# A Minibinder Against a Bacterial Hemerythrin Domain

The target is a hemerythrin domain-containing protein from Bacteria.

Target sequence: MKRHPALVPLSEEHHQELAHARRLLRAAGAGPEERLAVASAYLDAFFTETVEHFRREEEILFPLYVRHAGSTPVLERILREHMELHGLVRALRAEAAAGDIPPEALRTLGDLLHDHVRLEERELFEEIERIVPAAELEGVRL

Starting minibinder, the first baseline: MSFYDIVIIILIFFKKKLRKSSGSKSPKSLKKREKAFKQLLKLIDELIEAKDDPFKKIELFIKILKRFRYLYEFEDD

Structure prediction before any mutation:
């Protein structure tokens, strides 16, 4: 099934987030210089791209979903994962400033980011398309 | 990582930013940052009290995340 046009901008950004997750996971097995470079690039992308991606979800998409589905366990988990990502990113920023990125920091972050994006695409966005009327979904700008 | 671990990490980080004496921000900006952090603490207290109310939890999660984004505006780097 094709993604609803209103959700396409977020799904395209999810492609970029998955690429970031793969780079983080690959860098976890690399040397200190590569780990620092990849961590620094991801930190830049998080604050310039991902924070705004989360804003559109949290302020536009998720309230629309709640109006039709109410509170659901999948949405609660997704919101908790946004908080987890903020926390892991703050820790990573401190580690980058210290010049030493532990491999496990990259592995934990990459795994969470990967699983989070798949949860959104495979569960939440599928549910949104089932329960939010198509005309109402067409009315939002994401 | 548990939800409480995440909350603690975020609170410690923002508390450190409030204590950083090397900031060159105006007194007005520091006051806004302190107010925003106190509002975040209040939202977290509300979330703990709402543990059995799924609609309130969703509402509070979204408000807390919005507060994180606002607090980033006060970061020097």
């Amino acid at each position: 099934m094709k993604r609803h046009p209103a959700l396409v901008p977020l799904s395209e950004e999810h492609h970029q987030e998955l690429a970031h997750a793969r780079r983080l996971l690959r860098a976890a097995g690399a040397g200190p210089e590569e780990r620092l470079a990849v961590a620094s690039a991801y930190l830049d992308a998080f604050f310039t791209e991902t924070v705004e991606h989360f804003r559109r979800e949290e302020e536009i998409l998720f309230p629309l979903y709640v109006r039709h589905a109410g509170s659901t366990p999948v949405l609660e988990r997704i919101l908790r994962e946004h908080m987890e990502l903020h926390g892991l990113v703050r820790a990573l920023r401190a580690e980058a400033a210290a010049g030493d990125i532990p491999p496990e920091a990259l592995r934990t972050l990459g795994d969470l980011l990967h699983d989070h994006v798949r949860l959104e695409e495979r569960e939440l966005f599928e549910e949104i398309e089932r329960i939010v009327p198509a005309a109402e979904l067409e009315g939002v700008r994401l | 990582m548990s939800f409480y671990d995440i909350v603690i990490i975020i609170l410690i980080f923002f508390k450190k930013k409030l204590r950083k004496s090397s900031g060159s921000k105006s007194p007005k900006s520091l006051k806004k940052r302190e107010k925003a952090f106190k509002q975040l603490l209040k939202l977290i207290d509300e979330l703990i009290e709402a543990k059995d109310d799924p609609f309130k939890k969703i509402e509070l999660f979204i408000k807390i995340l919005k507060r994180f984004r606002y607090l980033y505006e006060f970061e020097d780097d």

Structures and outcomes here are all computed rather than measured, so experiments could show binding that differs from these predictions.

## Helix 3 of the binder

The first variant carries one replacement, F61Y, in the binder's helix 3. The predicted call is that it does nothing to binding, and the baseline stays as it is. F61 rests on the target's L79 and M83. Y61 keeps both neighbors, adds contact with E76 and R80, and hydrogen-bonds to those two. Tyrosine keeps the aromatic ring and adds a polar hydroxyl, which probably explains why little is lost, though the new bonds bring no predicted gain.

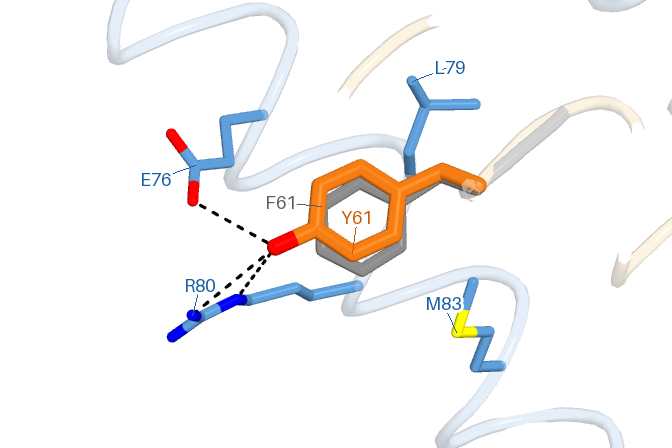
F61Y in close-up, with the old side chain in gray, the new one in orange and the target's E76, L79, R80 and M83 in blue. In every panel, a dashed line is a polar contact in that particular model; the description keeps to bonds found in a majority of the models.

L65N falls one helical turn further along. Its binding outlook is likely neutral, so L65 stays in the baseline. L65 sits against the target's E58, H82 and M83. N65 keeps all three, reaches H86, and hydrogen-bonds to E58 and to the backbone of L79 and M83. Asparagine is similar in size to leucine but polar, so hydrogen bonds may be making up for lost greasy contact.

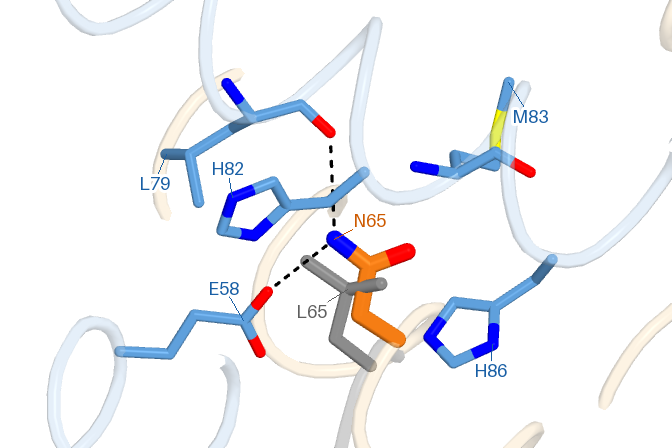
L65N, shown with the target's E58, L79, H82, M83 and H86.

The next variant pairs I58V with Y72H, both in helix 3. Given these replacements, the model would expect binding that is plainly diminished, and neither is kept. V58 holds on to the target's S71, L75 and L79 but loses E76. H72 still hydrogen-bonds to H86 and touches F47, but no longer rests against V51. Both new side chains are smaller, so lost contact area is a likely cause. The pair cannot show which matters more.

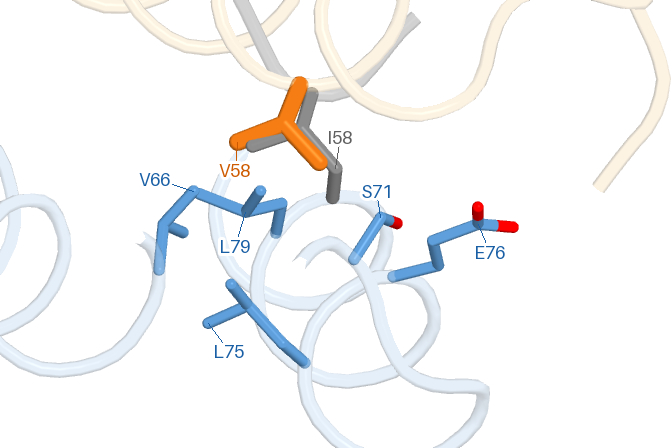
I58V, shown with the target's V66, S71, L75, E76 and L79.

L65R and R69L come together, putting a positive charge at one helix 3 position and removing one at the other. Under this pair, predicted affinity for the target goes down sharply, and the baseline is unchanged. R65 forms a salt bridge with the target's E58, but L69 gives up the salt bridges that R69 makes with E58 and E59. The whole binder also shifts on the target. Moving the charge apparently does not preserve the fit, though the two effects cannot be separated here.

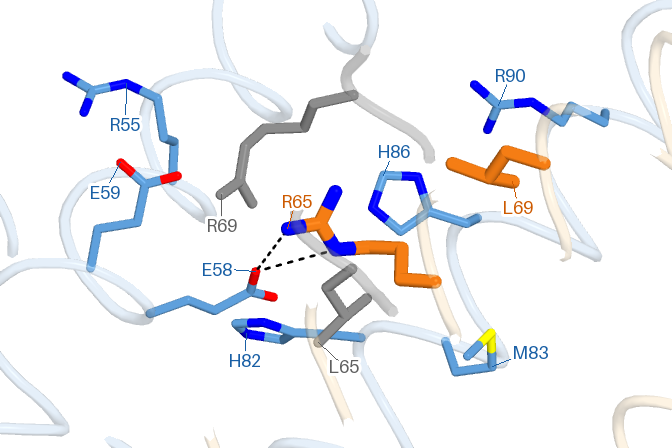
L65R and R69L, shown with the target's R55, E58, E59, H82, M83, H86 and R90.

## Helix 3, helix 1 and the C-terminal tail

L65Y is combined with D77N, at the last residue of the binder. The predicted call is a large reduction in binding, and the baseline stands. The model cannot settle on a reliable placement for this variant, so its contacts cannot be read. D77 only grazes the target's R93 in the baseline, whereas L65 is well buried against E58, H82 and M83. Tyrosine's bulk at position 65 may be the problem, but the pair leaves that open.

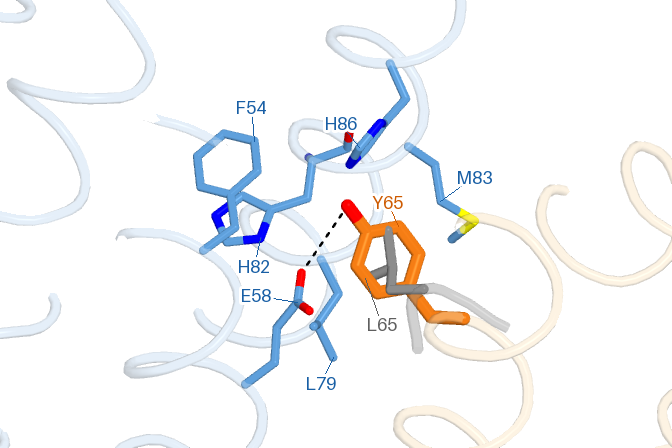
L65Y, shown with the target's F54, E58, L79, H82, M83 and H86.

F3Q, near the start of helix 1, is joined by K66N in helix 3. The binding outlook is likely very negative, and both positions keep their baseline residues. Again the predicted placement is unreliable. In the baseline, F3 lies on the target's R80 and M83, while K66 makes only slight contact with E59. Losing a large aromatic side chain is a plausible cause, but K66N is not tested separately.

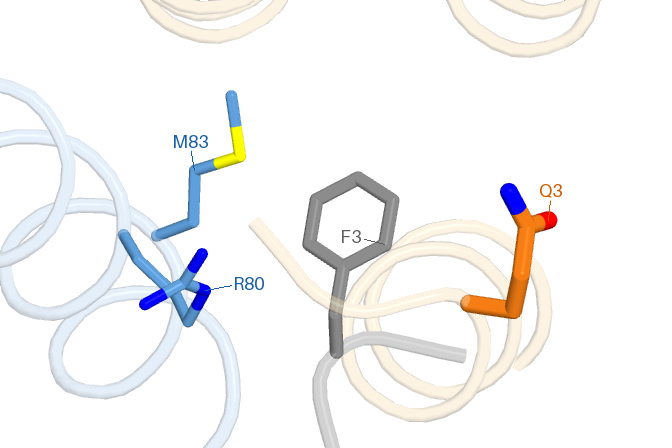
F3Q, with the variant laid onto the earlier design's pose, beside the target's R80 and M83.

D77L returns to the binder's last residue, this time alone. Given this replacement, the model would expect binding that is essentially unaltered, and D77 remains. L77 touches the target's F47 and R93, where D77 has only slight contact with R93. Exchanging a charge for a greasy side chain adds contact, but apparently too little at this chain end to matter.

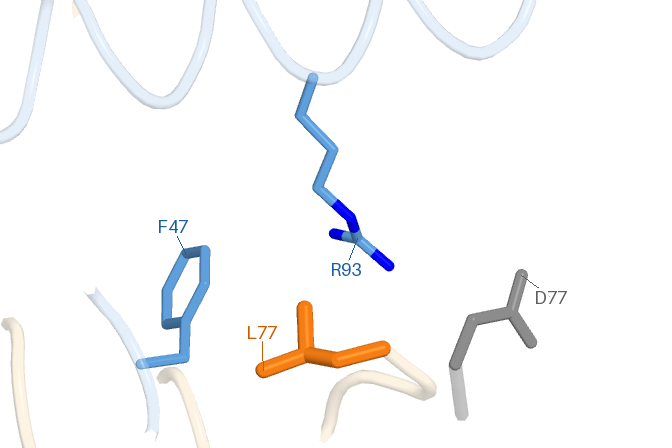
D77L, shown with the target's F47 and R93.

Y72D changes an aromatic residue near the end of helix 3 to a small acid. Under it, affinity for the target is expected to go down by a large margin, and Y72 stays. Y72 lies against the target's F47, V51 and H86 and hydrogen-bonds to H86. D72 loses all of that and forms salt bridges with R90 and R93, while the binder's E75 loses its own bridge to R90. The new charge pairing probably cannot replace the aromatic contact.

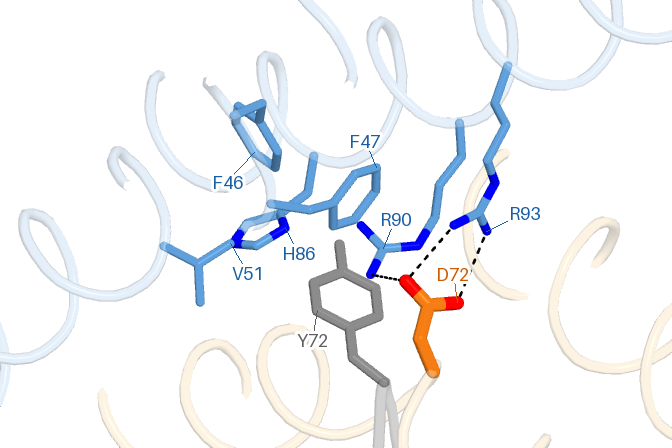
Y72D, shown with the target's F46, F47, V51, H86, R90 and R93.

## Helix 1 beside helix 3

I10N, in the middle of helix 1, is combined with F61Y in helix 3. The predicted call is that the pair enhances binding, and both replacements carry forward into a new baseline. I10 touches only the target's G87. N10 hydrogen-bonds to the backbone of G87 and to R90, and also contacts M83. Y61 now touches L79 alone. Since F61Y by itself is predicted neutral, the gain seems to need N10, either alone or together with Y61. Asparagine's polar side chain suits these hydrogen bonds.

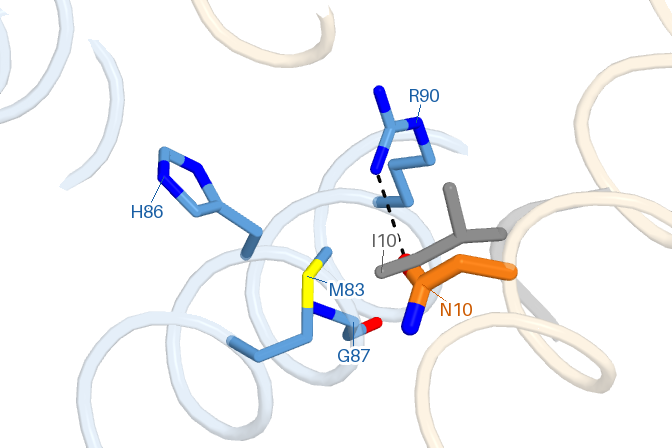
I10N, shown with the target's M83, H86, G87 and R90.

L65R is now tried alone on the new baseline. Its binding outlook is likely very negative, and L65 remains. L65 here contacts the target's E58, L79, H82 and M83, but with R65 no dependable placement emerges. Arginine is longer than leucine and charged, a probable mismatch with L79 and M83 even though acidic E58 is close by.

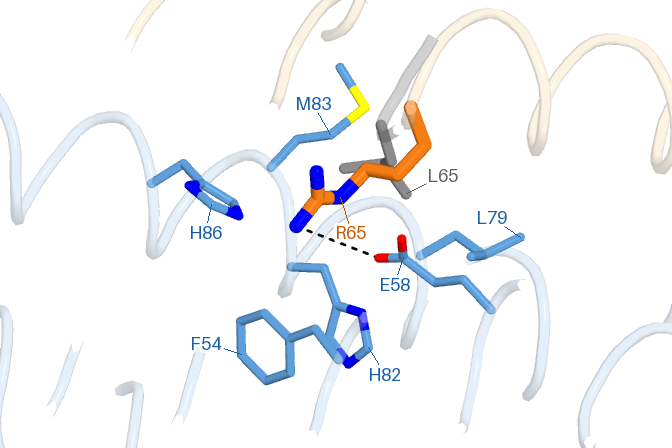
L65R on the baseline carrying N10 and Y61, with the target's F54, E58, L79, H82, M83 and H86.

L65A arrives with D76E, in the binder's C-terminal tail. Given the two, the model would expect binding that is greatly diminished, and neither is retained. A65 has only slight contact with the target's E58 and M83, and E76 of the binder finds no steady partner. Alanine is probably too small to fill the space leucine occupies, although D76E is not ruled out as a contributor.

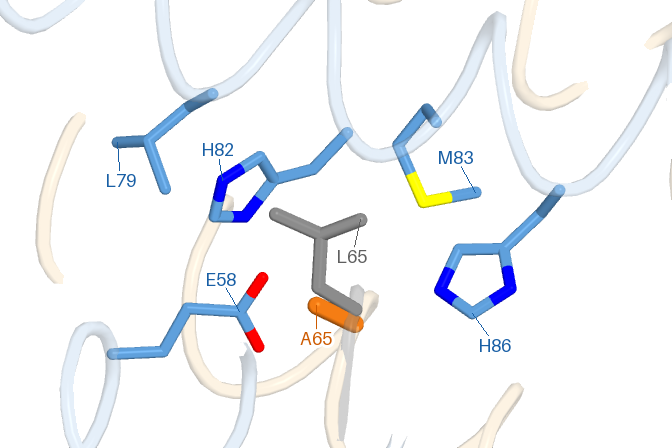
L65A, shown with the target's E58, L79, H82, M83 and H86.

## The C-terminal end

E75A and D76E alter neighboring acidic residues in the tail. Under them, predicted affinity falls steeply, and the baseline holds. E75 forms a salt bridge with the target's R90, and A75 has no charge with which to keep it. D76 grazes R93, and its replacement makes no steady contact. The lost salt bridge is a reasonable suspect, but the pair does not isolate it.

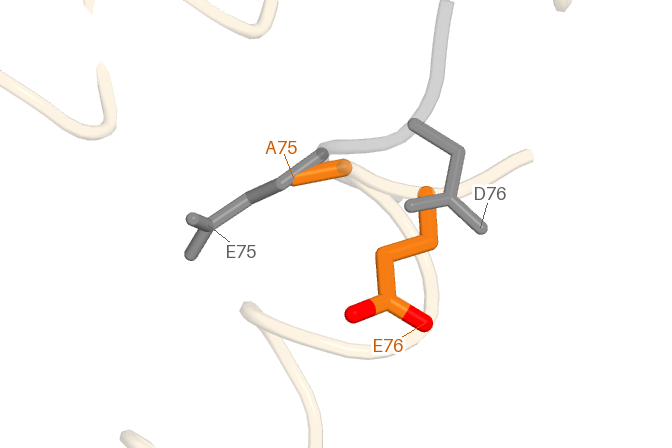
E75A and D76E, with the old binder laid onto the new pose and no target residue close enough to be drawn.

L71R lies late in helix 3. The predicted call is that it reduces binding, and L71 is kept. Both L71 and R71 have only slight contact with the target's R90. Placing a second positive charge near R90 probably causes repulsion. Some helix 1 contacts also disappear, including those of V7 with M83.

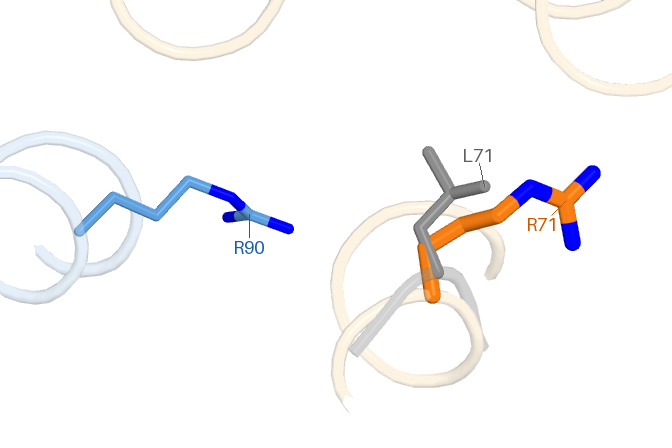
L71R, shown with the target's R90.

## Helix 1 and its first residues

S2G sits just before helix 1. The binding outlook is likely negative, and S2 stays. Both residues have only slight contact with the target's R80, while F3, I6 and V7 of the binder each lose a neighbor. Glycine has no side chain, but these contacts do not show why so small a change should matter.

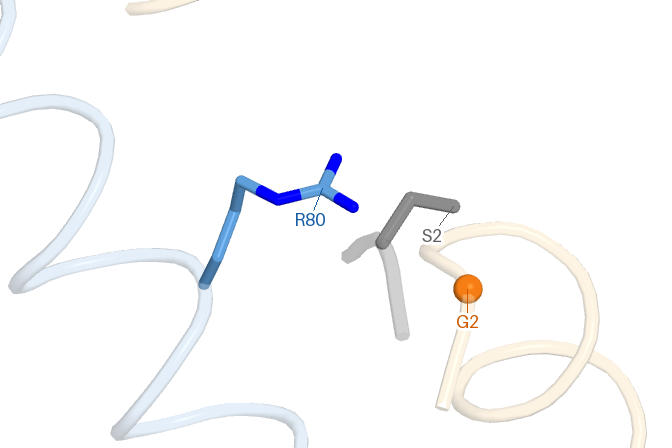
S2G, with the old binder laid onto the new pose, beside the target's R80.

I6Q is one turn into helix 1. Given this replacement, the model would expect binding that is improved, and Q6 joins N10 and Y61 in the baseline. I6 touches the target's R80, M83 and E84; Q6 keeps M83 and E84. Elsewhere, N10 gains a hydrogen bond to the backbone of M83 and contact with H86. A polar side chain probably sits more comfortably than isoleucine beside charged E84.

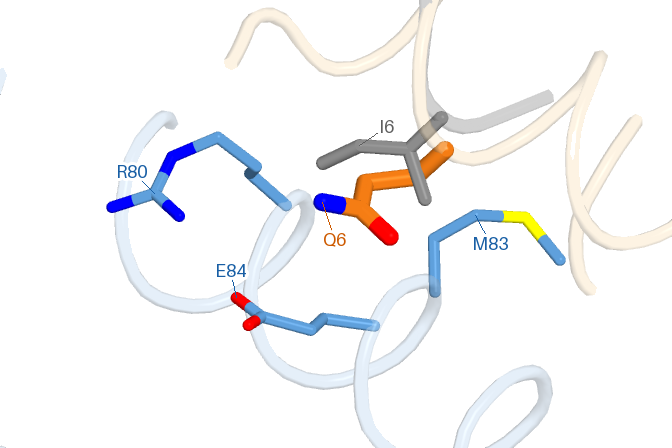
I6Q, shown with the target's R80, M83 and E84.

## Helix 3 at positions 58 and 65

I58L and L65R change two greasy positions together. Under them, affinity for the target is predicted to go down severely, and neither is adopted. L58 leaves the target's S71, L75 and E76 for F62 and P63, keeping L79. R65 forms salt bridges with E58 and E59, yet the binder shifts and N10 loses its bond to the M83 backbone. Charge pairing again fails to offset the lost fit, and the effect of I58L alone stays unknown.

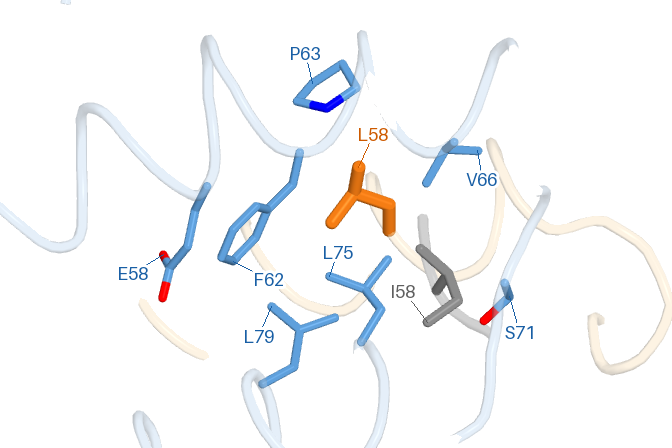
I58L, shown with the target's E58, F62, P63, V66, S71, L75 and L79.

L65R is then tested alone with Q6 in place. The predicted call is a large reduction in binding, so L65 is kept. As on the previous baseline, no trustworthy placement emerges. Q6 does not make arginine tolerable, consistent with a poor match of size and charge.

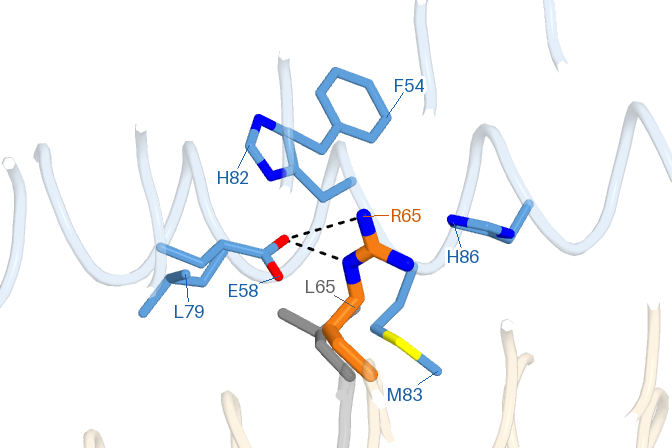
L65R on the baseline carrying Q6, N10 and Y61, with the target's F54, E58, L79, H82, M83 and H86.

The best design overall carries I6Q, I10N and F61Y, and is predicted to bind far better than the starting design.

Final design: MSFYDQVIINLIFFKKKLRKSSGSKSPKSLKKREKAFKQLLKLIDELIEAKDDPFKKIELYIKILKRFRYLYEFEDD

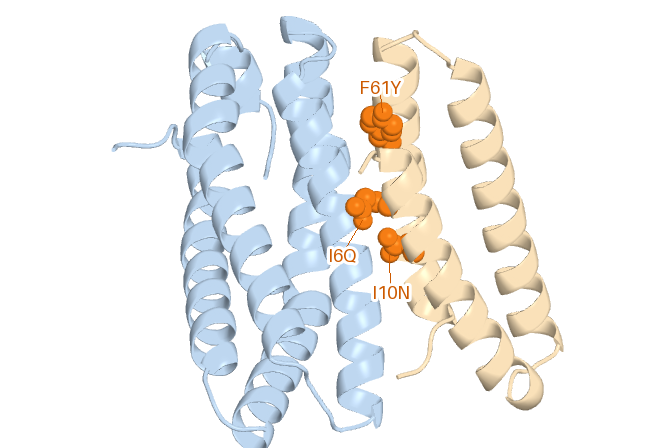
The whole final complex, with the target in pale blue, the binder in pale orange and the side chains that differ from the start as orange spheres.

## What this target wants from a binder

The predictions favor a greasy center with polar and charged contacts around it. At position 65, leucine meets the target's E58, L79, H82 and M83. Asparagine is tolerated in the starting design, but arginine fails alone on two baselines. Tyrosine and alanine also fare badly, though each is tested with a second replacement. A compact, uncharged, mid-sized side chain looks safest.

Position 72 needs an aromatic ring against F47, V51 and H86; aspartate alone is costly, even with new salt bridges. Isoleucine at 58 suits the pocket around L75 and L79, but its alternatives appear only in pairs. The same caution applies to F3 on R80 and M83, to R69 facing E58 and E59, and to E75 facing R90: each looks worth keeping, but none is tested alone.

On helix 1, polar side chains are favored at two positions: glutamine at 6, near E84, and asparagine at 10, which reaches R90 and the backbone of M83 and G87. Position 61 accepts phenylalanine or tyrosine. Position 77 tolerates leucine, so it offers little leverage.

What to avoid is added positive charge at position 71, near R90, and at position 65, where nearby acids do not rescue it. Serine at position 2 is also best left alone, although the reason remains unclear.